The binder, an antibody Fv, covered a largely helical surface on a two-component system response regulator from an Acidobacteriota bacterium, where hydrophobic side chains lay among charged ones.

Target: MALMPGKAKILVIDDDDKALGIARRQLEAAGYDVITSESALKLPVIVQREKPDLVLLDVEMPALRGEHVLELSKMFDFLRNIPIVLHSAKSDEELQALVAKSSARGYIRKTANHLAFIQQIEKYVLDSTQGGA

Starting design: VH: EVQLQESGPSLVKPSQTLSLTCSVTGDSVSSDDWSWIRKFPGNKLEYMGYIFDTGSIDYHPSLKSRISITRDTSKNQYYLQLNSVTTEDTATYYCASETDLVWGAGTTVTVSS VL: DIVLTQSPATLSVTPGDSVSLSCRASQSVIFYLHWYQQKSHESPRLLIKYASTLASGIPSRFSGSGSGTDFTLSINSVETEDFGMYFCQQIISFPLTFGGGTKLEIK

HC and LC mark the binder's heavy and light chains, each numbered sequentially; unmarked residues are the target's. All structures and changes in binding were predicted, not measured. Each round mutated the template, the best design so far.

## Round 1: HC 54

HC Thr54, in CDR-H2, had no steady target contact and was changed to Arg. The swap gave a stronger predicted binder, which became the template. Arg only grazed Val34, Ile35 and Glu50, though its length and positive charge may have suited the acidic Glu50.

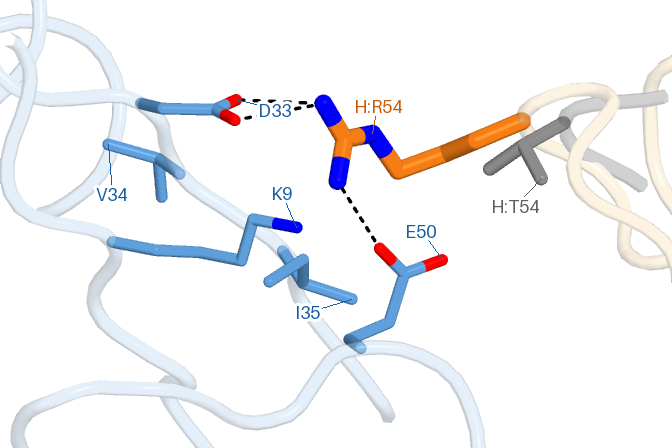
HC Thr54 to Arg near Val34, Ile35 and Glu50, with the old side chain gray, the new one orange and target residues blue. Each close-up shows one of several predicted models, with close polar atoms joined by dashes; the text goes by what most predictions agree on, which may be fewer bonds.

## Round 2: HC 56 and 99, LC 31

HC Ser56 to Trp and HC Thr99 to Tyr replaced hydrogen-bond partners of Glu50 and Lys42, while LC Phe31 to His altered a ring lying against Leu41, Leu64 and His68. For this variant, predicted binding was far worse. It could not be placed reliably; bulky rings may have crowded the two polar sites.

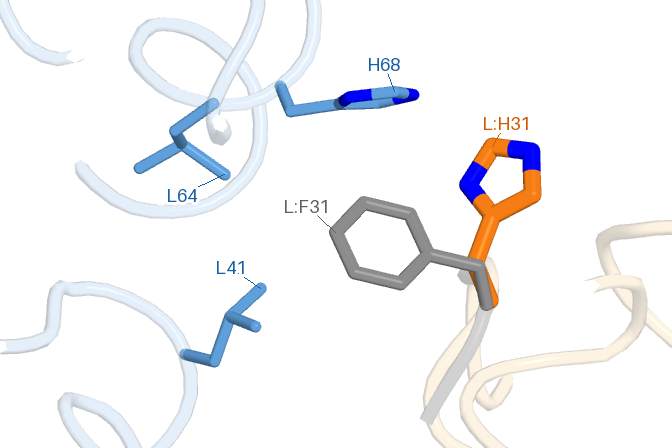
LC Phe31 to His, overlaid on the template's pose, with Leu41, Leu64 and His68.

## Round 3: LC 32

LC Tyr32, resting on Leu41 and Pro44 in CDR-L1, became Phe. With this mutation, predicted binding fell sharply, and no dependable pose emerged. Only the hydroxyl had been removed. Tyr32 had hydrogen-bonded to the Ala40 backbone in the starting design, so that group plausibly helped position the ring.

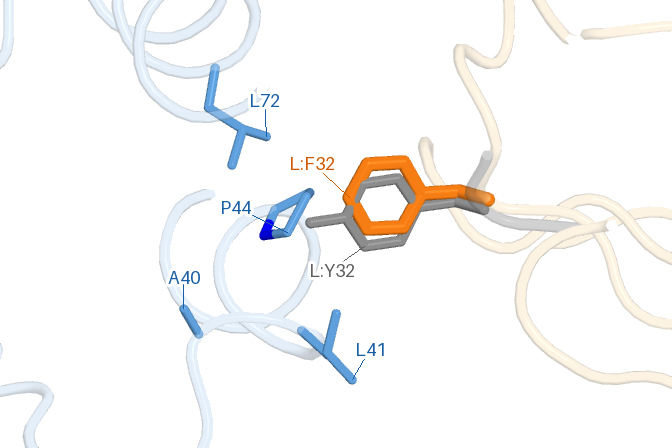
LC Tyr32 to Phe, overlaid on the template's pose, with Ala40, Leu41, Pro44 and Leu72.

## Round 4: HC 52 and 56, LC 93

The mutations were HC Phe52 to Asp, HC Ser56 to Asp and LC Ser93 to Ala. Phe52 had covered Val45 and Arg49; the serines had hydrogen-bonded to Glu50 and Gln48, respectively. The computed verdict was strongly unfavorable, with the pose unresolved. Placing acids beside greasy Val45 and negative Glu50 may have contributed.

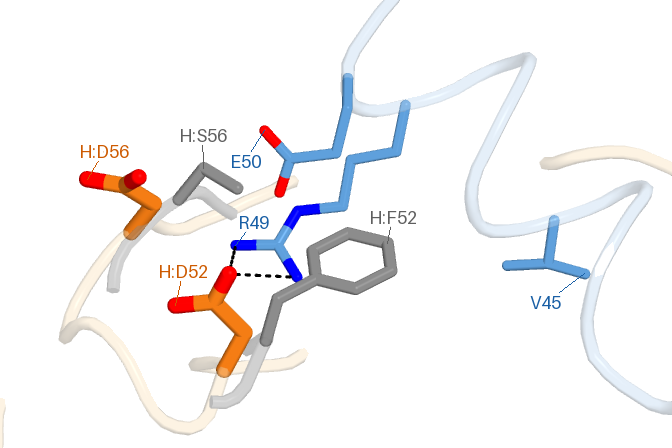
HC Phe52 to Asp and HC Ser56 to Asp, with Val45, Arg49 and Glu50.

## Round 5: HC 52, 53 and 54

HC Phe52 to Ile, HC Asp53 to Gly and HC Arg54 to His changed, respectively, the ring over Val45 and Arg49, a salt bridge to Arg49, and a light touch on Val34, Ile35 and Glu50. The binder was predicted to bind much worse. Without a trustworthy pose, the cause remained unclear.

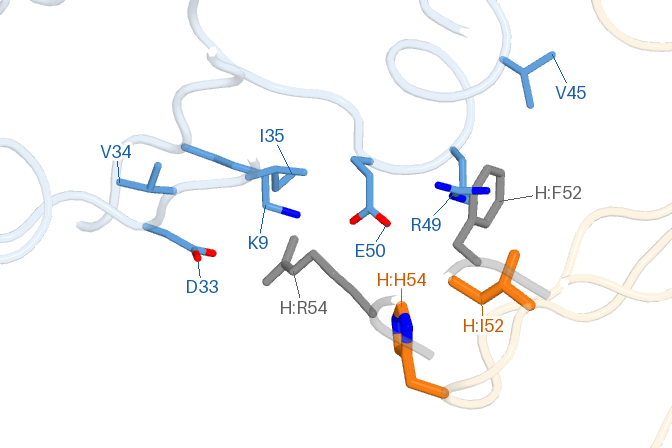
HC Phe52 to Ile and HC Arg54 to His, with Ile35, Val45, Arg49 and Glu50.

## Round 6: HC 33

HC Asp33, salt-bridged to Lys42 from CDR-H1, became Glu. The swap gave a far weaker predicted binder. Glu kept the bridge, but HC Asp32 and HC Thr99 lost Lys42, and HC Arg54 approached the like-charged Arg24. The extra methylene apparently upset the polar network around the lysine.

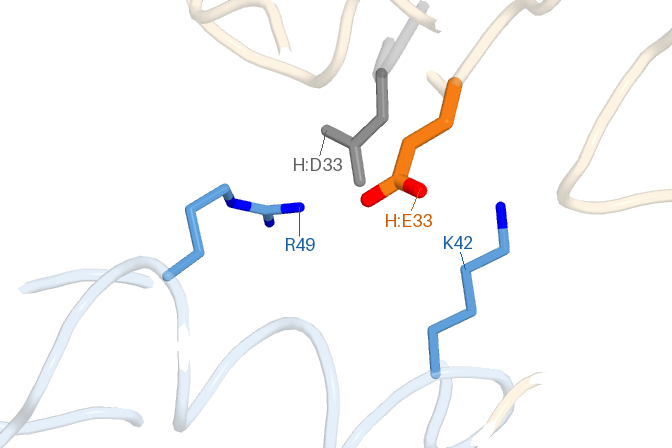
HC Asp33 to Glu, with Lys42 and Arg49.

## Round 7: HC 52, LC 30 and 94

This round combined HC Phe52 to Val, LC Ile30 to Leu and LC Phe94 to Leu. The old residues had touched Val45 and Arg49; His68, Glu71 and Leu72; and Val45 and Gln48, respectively. The variant's modelled interface bound better, and it became the template.

LC Leu30 traded His68 for Met75, LC Leu94 kept its backbone hydrogen bond to Gln48, and HC Val52 merely brushed Arg49 and Glu50. LC Tyr32 bonded to the Leu41 backbone, and LC Ile92 reached Leu72. Better light-chain seating perhaps outweighed the loss of Lys42 bonds from HC Asp32, Asp33 and Thr99, though no mutation was isolated.

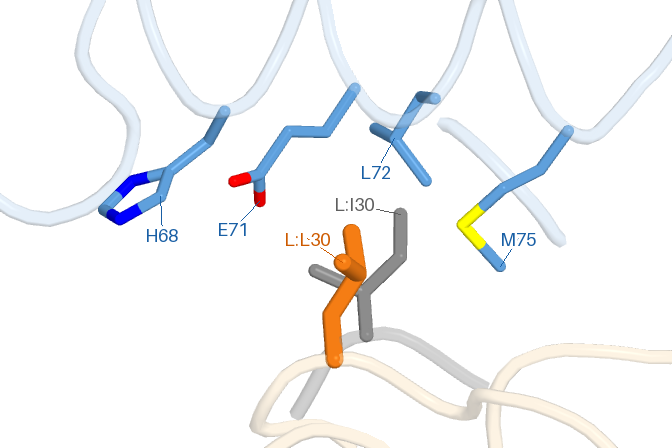
LC Ile30 to Leu, with His68, Glu71, Leu72 and Met75.

## Round 8: HC 54, LC 30 and 32

HC Arg54, now salt-bridged to the target's Asp33 and Glu50 and lying against Ile35, became Ser. LC Leu30 to Ile altered the contact with Glu71, Leu72 and Met75, and LC Tyr32 to Phe removed the hydroxyl near Leu41. Predicted binding dropped steeply, leaving no credible pose. Phe32 alone had been costly in round 3 and may have sufficed here.

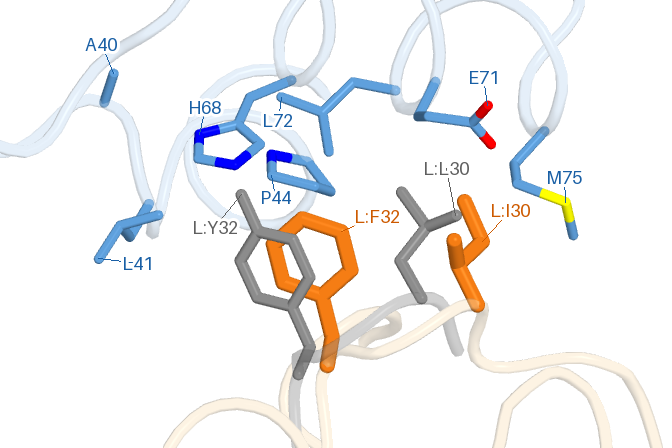
LC Tyr32 to Phe and LC Leu30 to Ile, with Leu41, Glu71, Leu72 and Met75.

## Round 9: HC 98

HC Glu98, in marginal contact with Lys42 from CDR-H3, became Gln. The computed verdict was neutral, and the template was kept. Gln made no lasting contact, while HC Thr99 regained its hydrogen bond to Lys42. This peripheral charge seemed dispensable.

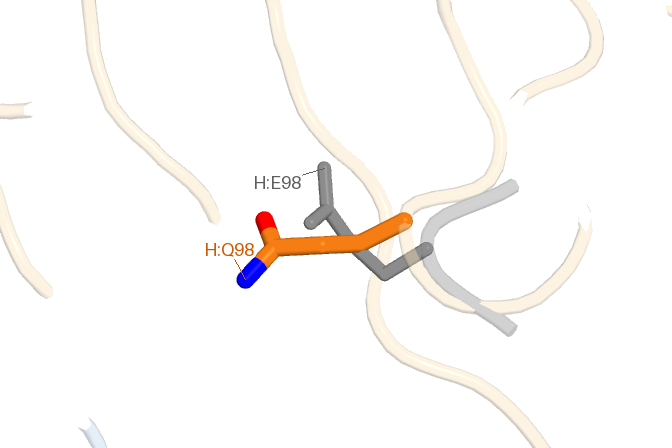
HC Glu98 to Gln, with no target residue close enough to draw.

## Round 10: LC 30, 32 and 92

LC Leu30 to Ile and LC Tyr32 to Phe, at the Met75 and Leu41 contacts, were joined by LC Ile92 to Val, shortening a side chain against Pro44, Leu72 and Phe76. The binder was expected to bind far worse and found no convincing pose. With Phe32 present again, the effect of Val92 could not be separated.

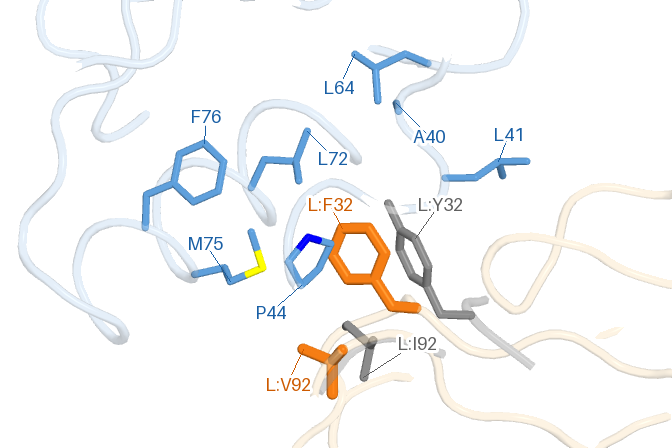
LC Tyr32 to Phe and LC Ile92 to Val, with Leu41, Pro44, Leu72 and Phe76.

## Round 11: HC 50 and 54, LC 50

HC Tyr50, hydrogen-bonded to Arg49, became Trp; HC Arg54, paired with the target's Asp33 and Glu50, became Phe; and LC Tyr50, against Leu41, became Asn. These swaps gave a much weaker predicted binder. Trp lay on Val45 and Arg49, Phe on Ile35 and Asn on Leu41. Packing apparently could not replace the lost salt bridges and hydrogen bonds, including LC Tyr32's bond to Leu41.

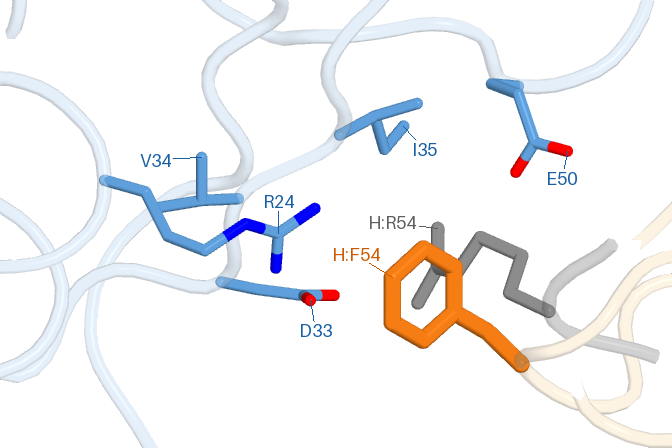
HC Arg54 to Phe, with the target's Asp33, Ile35 and Glu50.

## Round 12: HC 54, LC 30 and 94

HC Arg54 to Ser came with two reversions, LC Leu30 to Ile and LC Leu94 to Phe. The old residues had engaged the Asp33 and Glu50 acids, the Met75 patch and Gln48, respectively. For this variant, modelled binding was far worse and the pose uncertain. Ser could not form Arg's salt bridges, but the reversions may also have mattered.

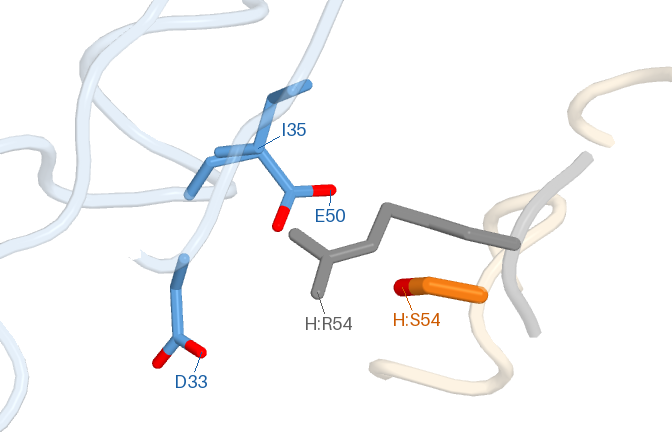
HC Arg54 to Ser, with the target's Asp33, Ile35 and Glu50.

## Round 13: LC 50

LC Tyr50, against Leu41 in CDR-L2, was changed to Asn alone. Predicted binding went down. Asn still touched Leu41, but LC Tyr32 lost its bond to that residue's backbone, suggesting that the ring supported its neighbor. The steeper fall in round 11 probably also involved the HC mutations.

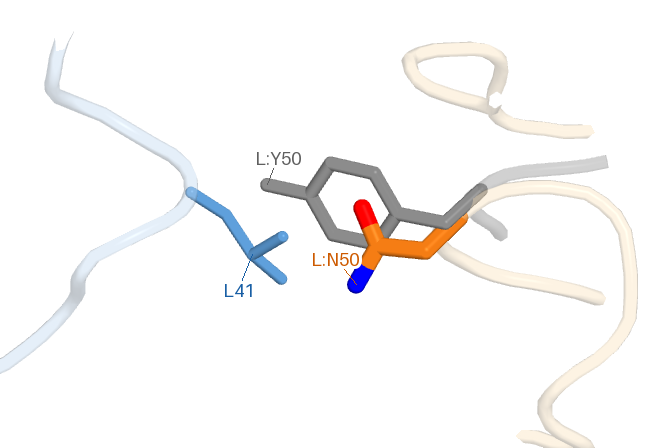
LC Tyr50 to Asn, with Leu41.

## Round 14: LC 31

LC Phe31, lying against Leu41 and His68, became Ile. The computed verdict was unfavorable. Ile scarcely reached Leu41 and lost His68, and LC Tyr32's hydrogen bond disappeared again. Hydrophobicity seemed insufficient without the phenyl ring's reach.

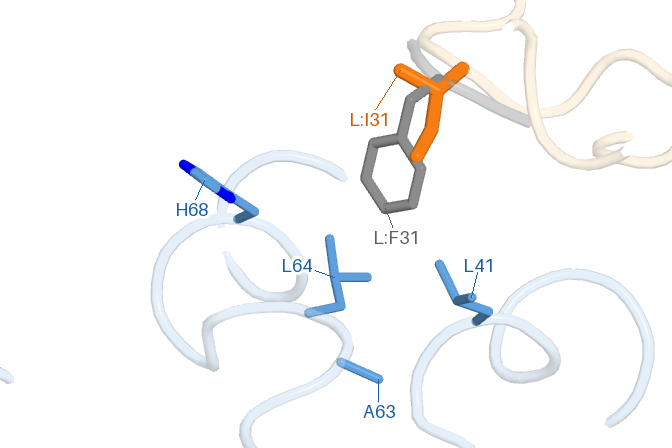
LC Phe31 to Ile, with Leu41, Ala63, Leu64 and His68.

## Round 15: HC 52 and 53, LC 91

The mutations were HC Val52 to Phe, HC Asp53 to Lys and LC Ile91 to Thr. Val52 had skimmed Arg49 and Glu50, Asp53 no longer had a steady partner, and Ile91 had grazed Val45. The binder was predicted to bind better and became the template.

HC Phe52 covered Val45, Ile46 and Arg49, while HC Lys53 hydrogen-bonded to Thr36 and salt-bridged to Glu38. LC Thr91 remained marginal, and HC Asp32 and Asp33 regained Lys42. The added packing and charge pairing probably helped, though their shares were unknown.

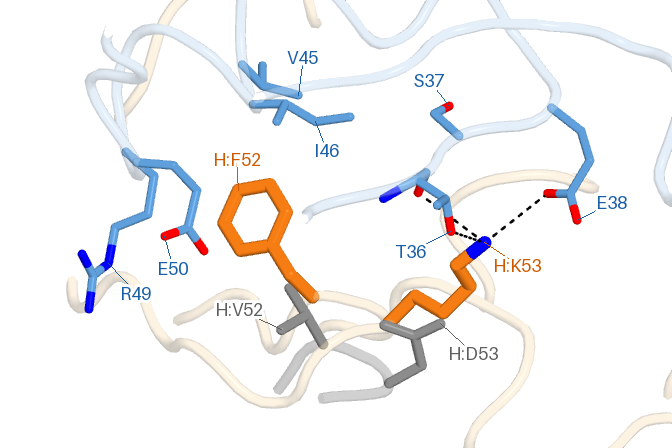
HC Val52 to Phe and HC Asp53 to Lys, with Thr36, Glu38, Val45, Ile46 and Arg49.

## What the predictions favored

The round 15 design was the best overall, with a confidently modelled interface and far better predicted binding than the start. It carried HC Lys53 and Arg54 and LC Leu30, Thr91 and Leu94.

Final design: VH: EVQLQESGPSLVKPSQTLSLTCSVTGDSVSSDDWSWIRKFPGNKLEYMGYIFKRGSIDYHPSLKSRISITRDTSKNQYYLQLNSVTTEDTATYYCASETDLVWGAGTTVTVSS VL: DIVLTQSPATLSVTPGDSVSLSCRASQSVLFYLHWYQQKSHESPRLLIKYASTLASGIPSRFSGSGSGTDFTLSINSVETEDFGMYFCQQTISLPLTFGGGTKLEIK

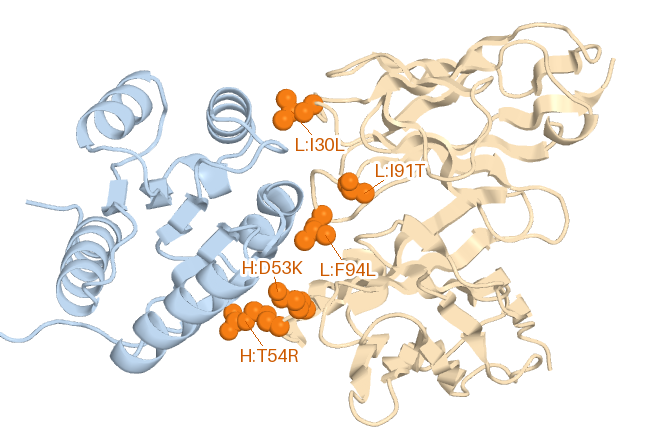
The final complex, with the target pale blue, the binder pale orange and side chains differing from the start as orange spheres.

The predictions favored aromatic rings around Leu41: Phe at LC 31 and Tyr at LC 32 and 50, each supported by a single mutation. They also favored short Asp at HC 33 facing Lys42, and long, positive Arg at HC 54 near the target's Asp33 and Glu50.

With support only from combined mutations, they favored HC Lys53 toward Glu38, a hydrophobic HC 52, and small polar residues at HC 56, HC 99 and LC 93. Aliphatic residues at LC 30, 92 and 94 suited the surface formed by Pro44, Val45, Leu72, Met75 and Phe76.

The clearest changes to avoid were removing LC Tyr32's hydroxyl, lengthening HC Asp33 and giving up the rings beside Leu41, even when the replacement looked conservative.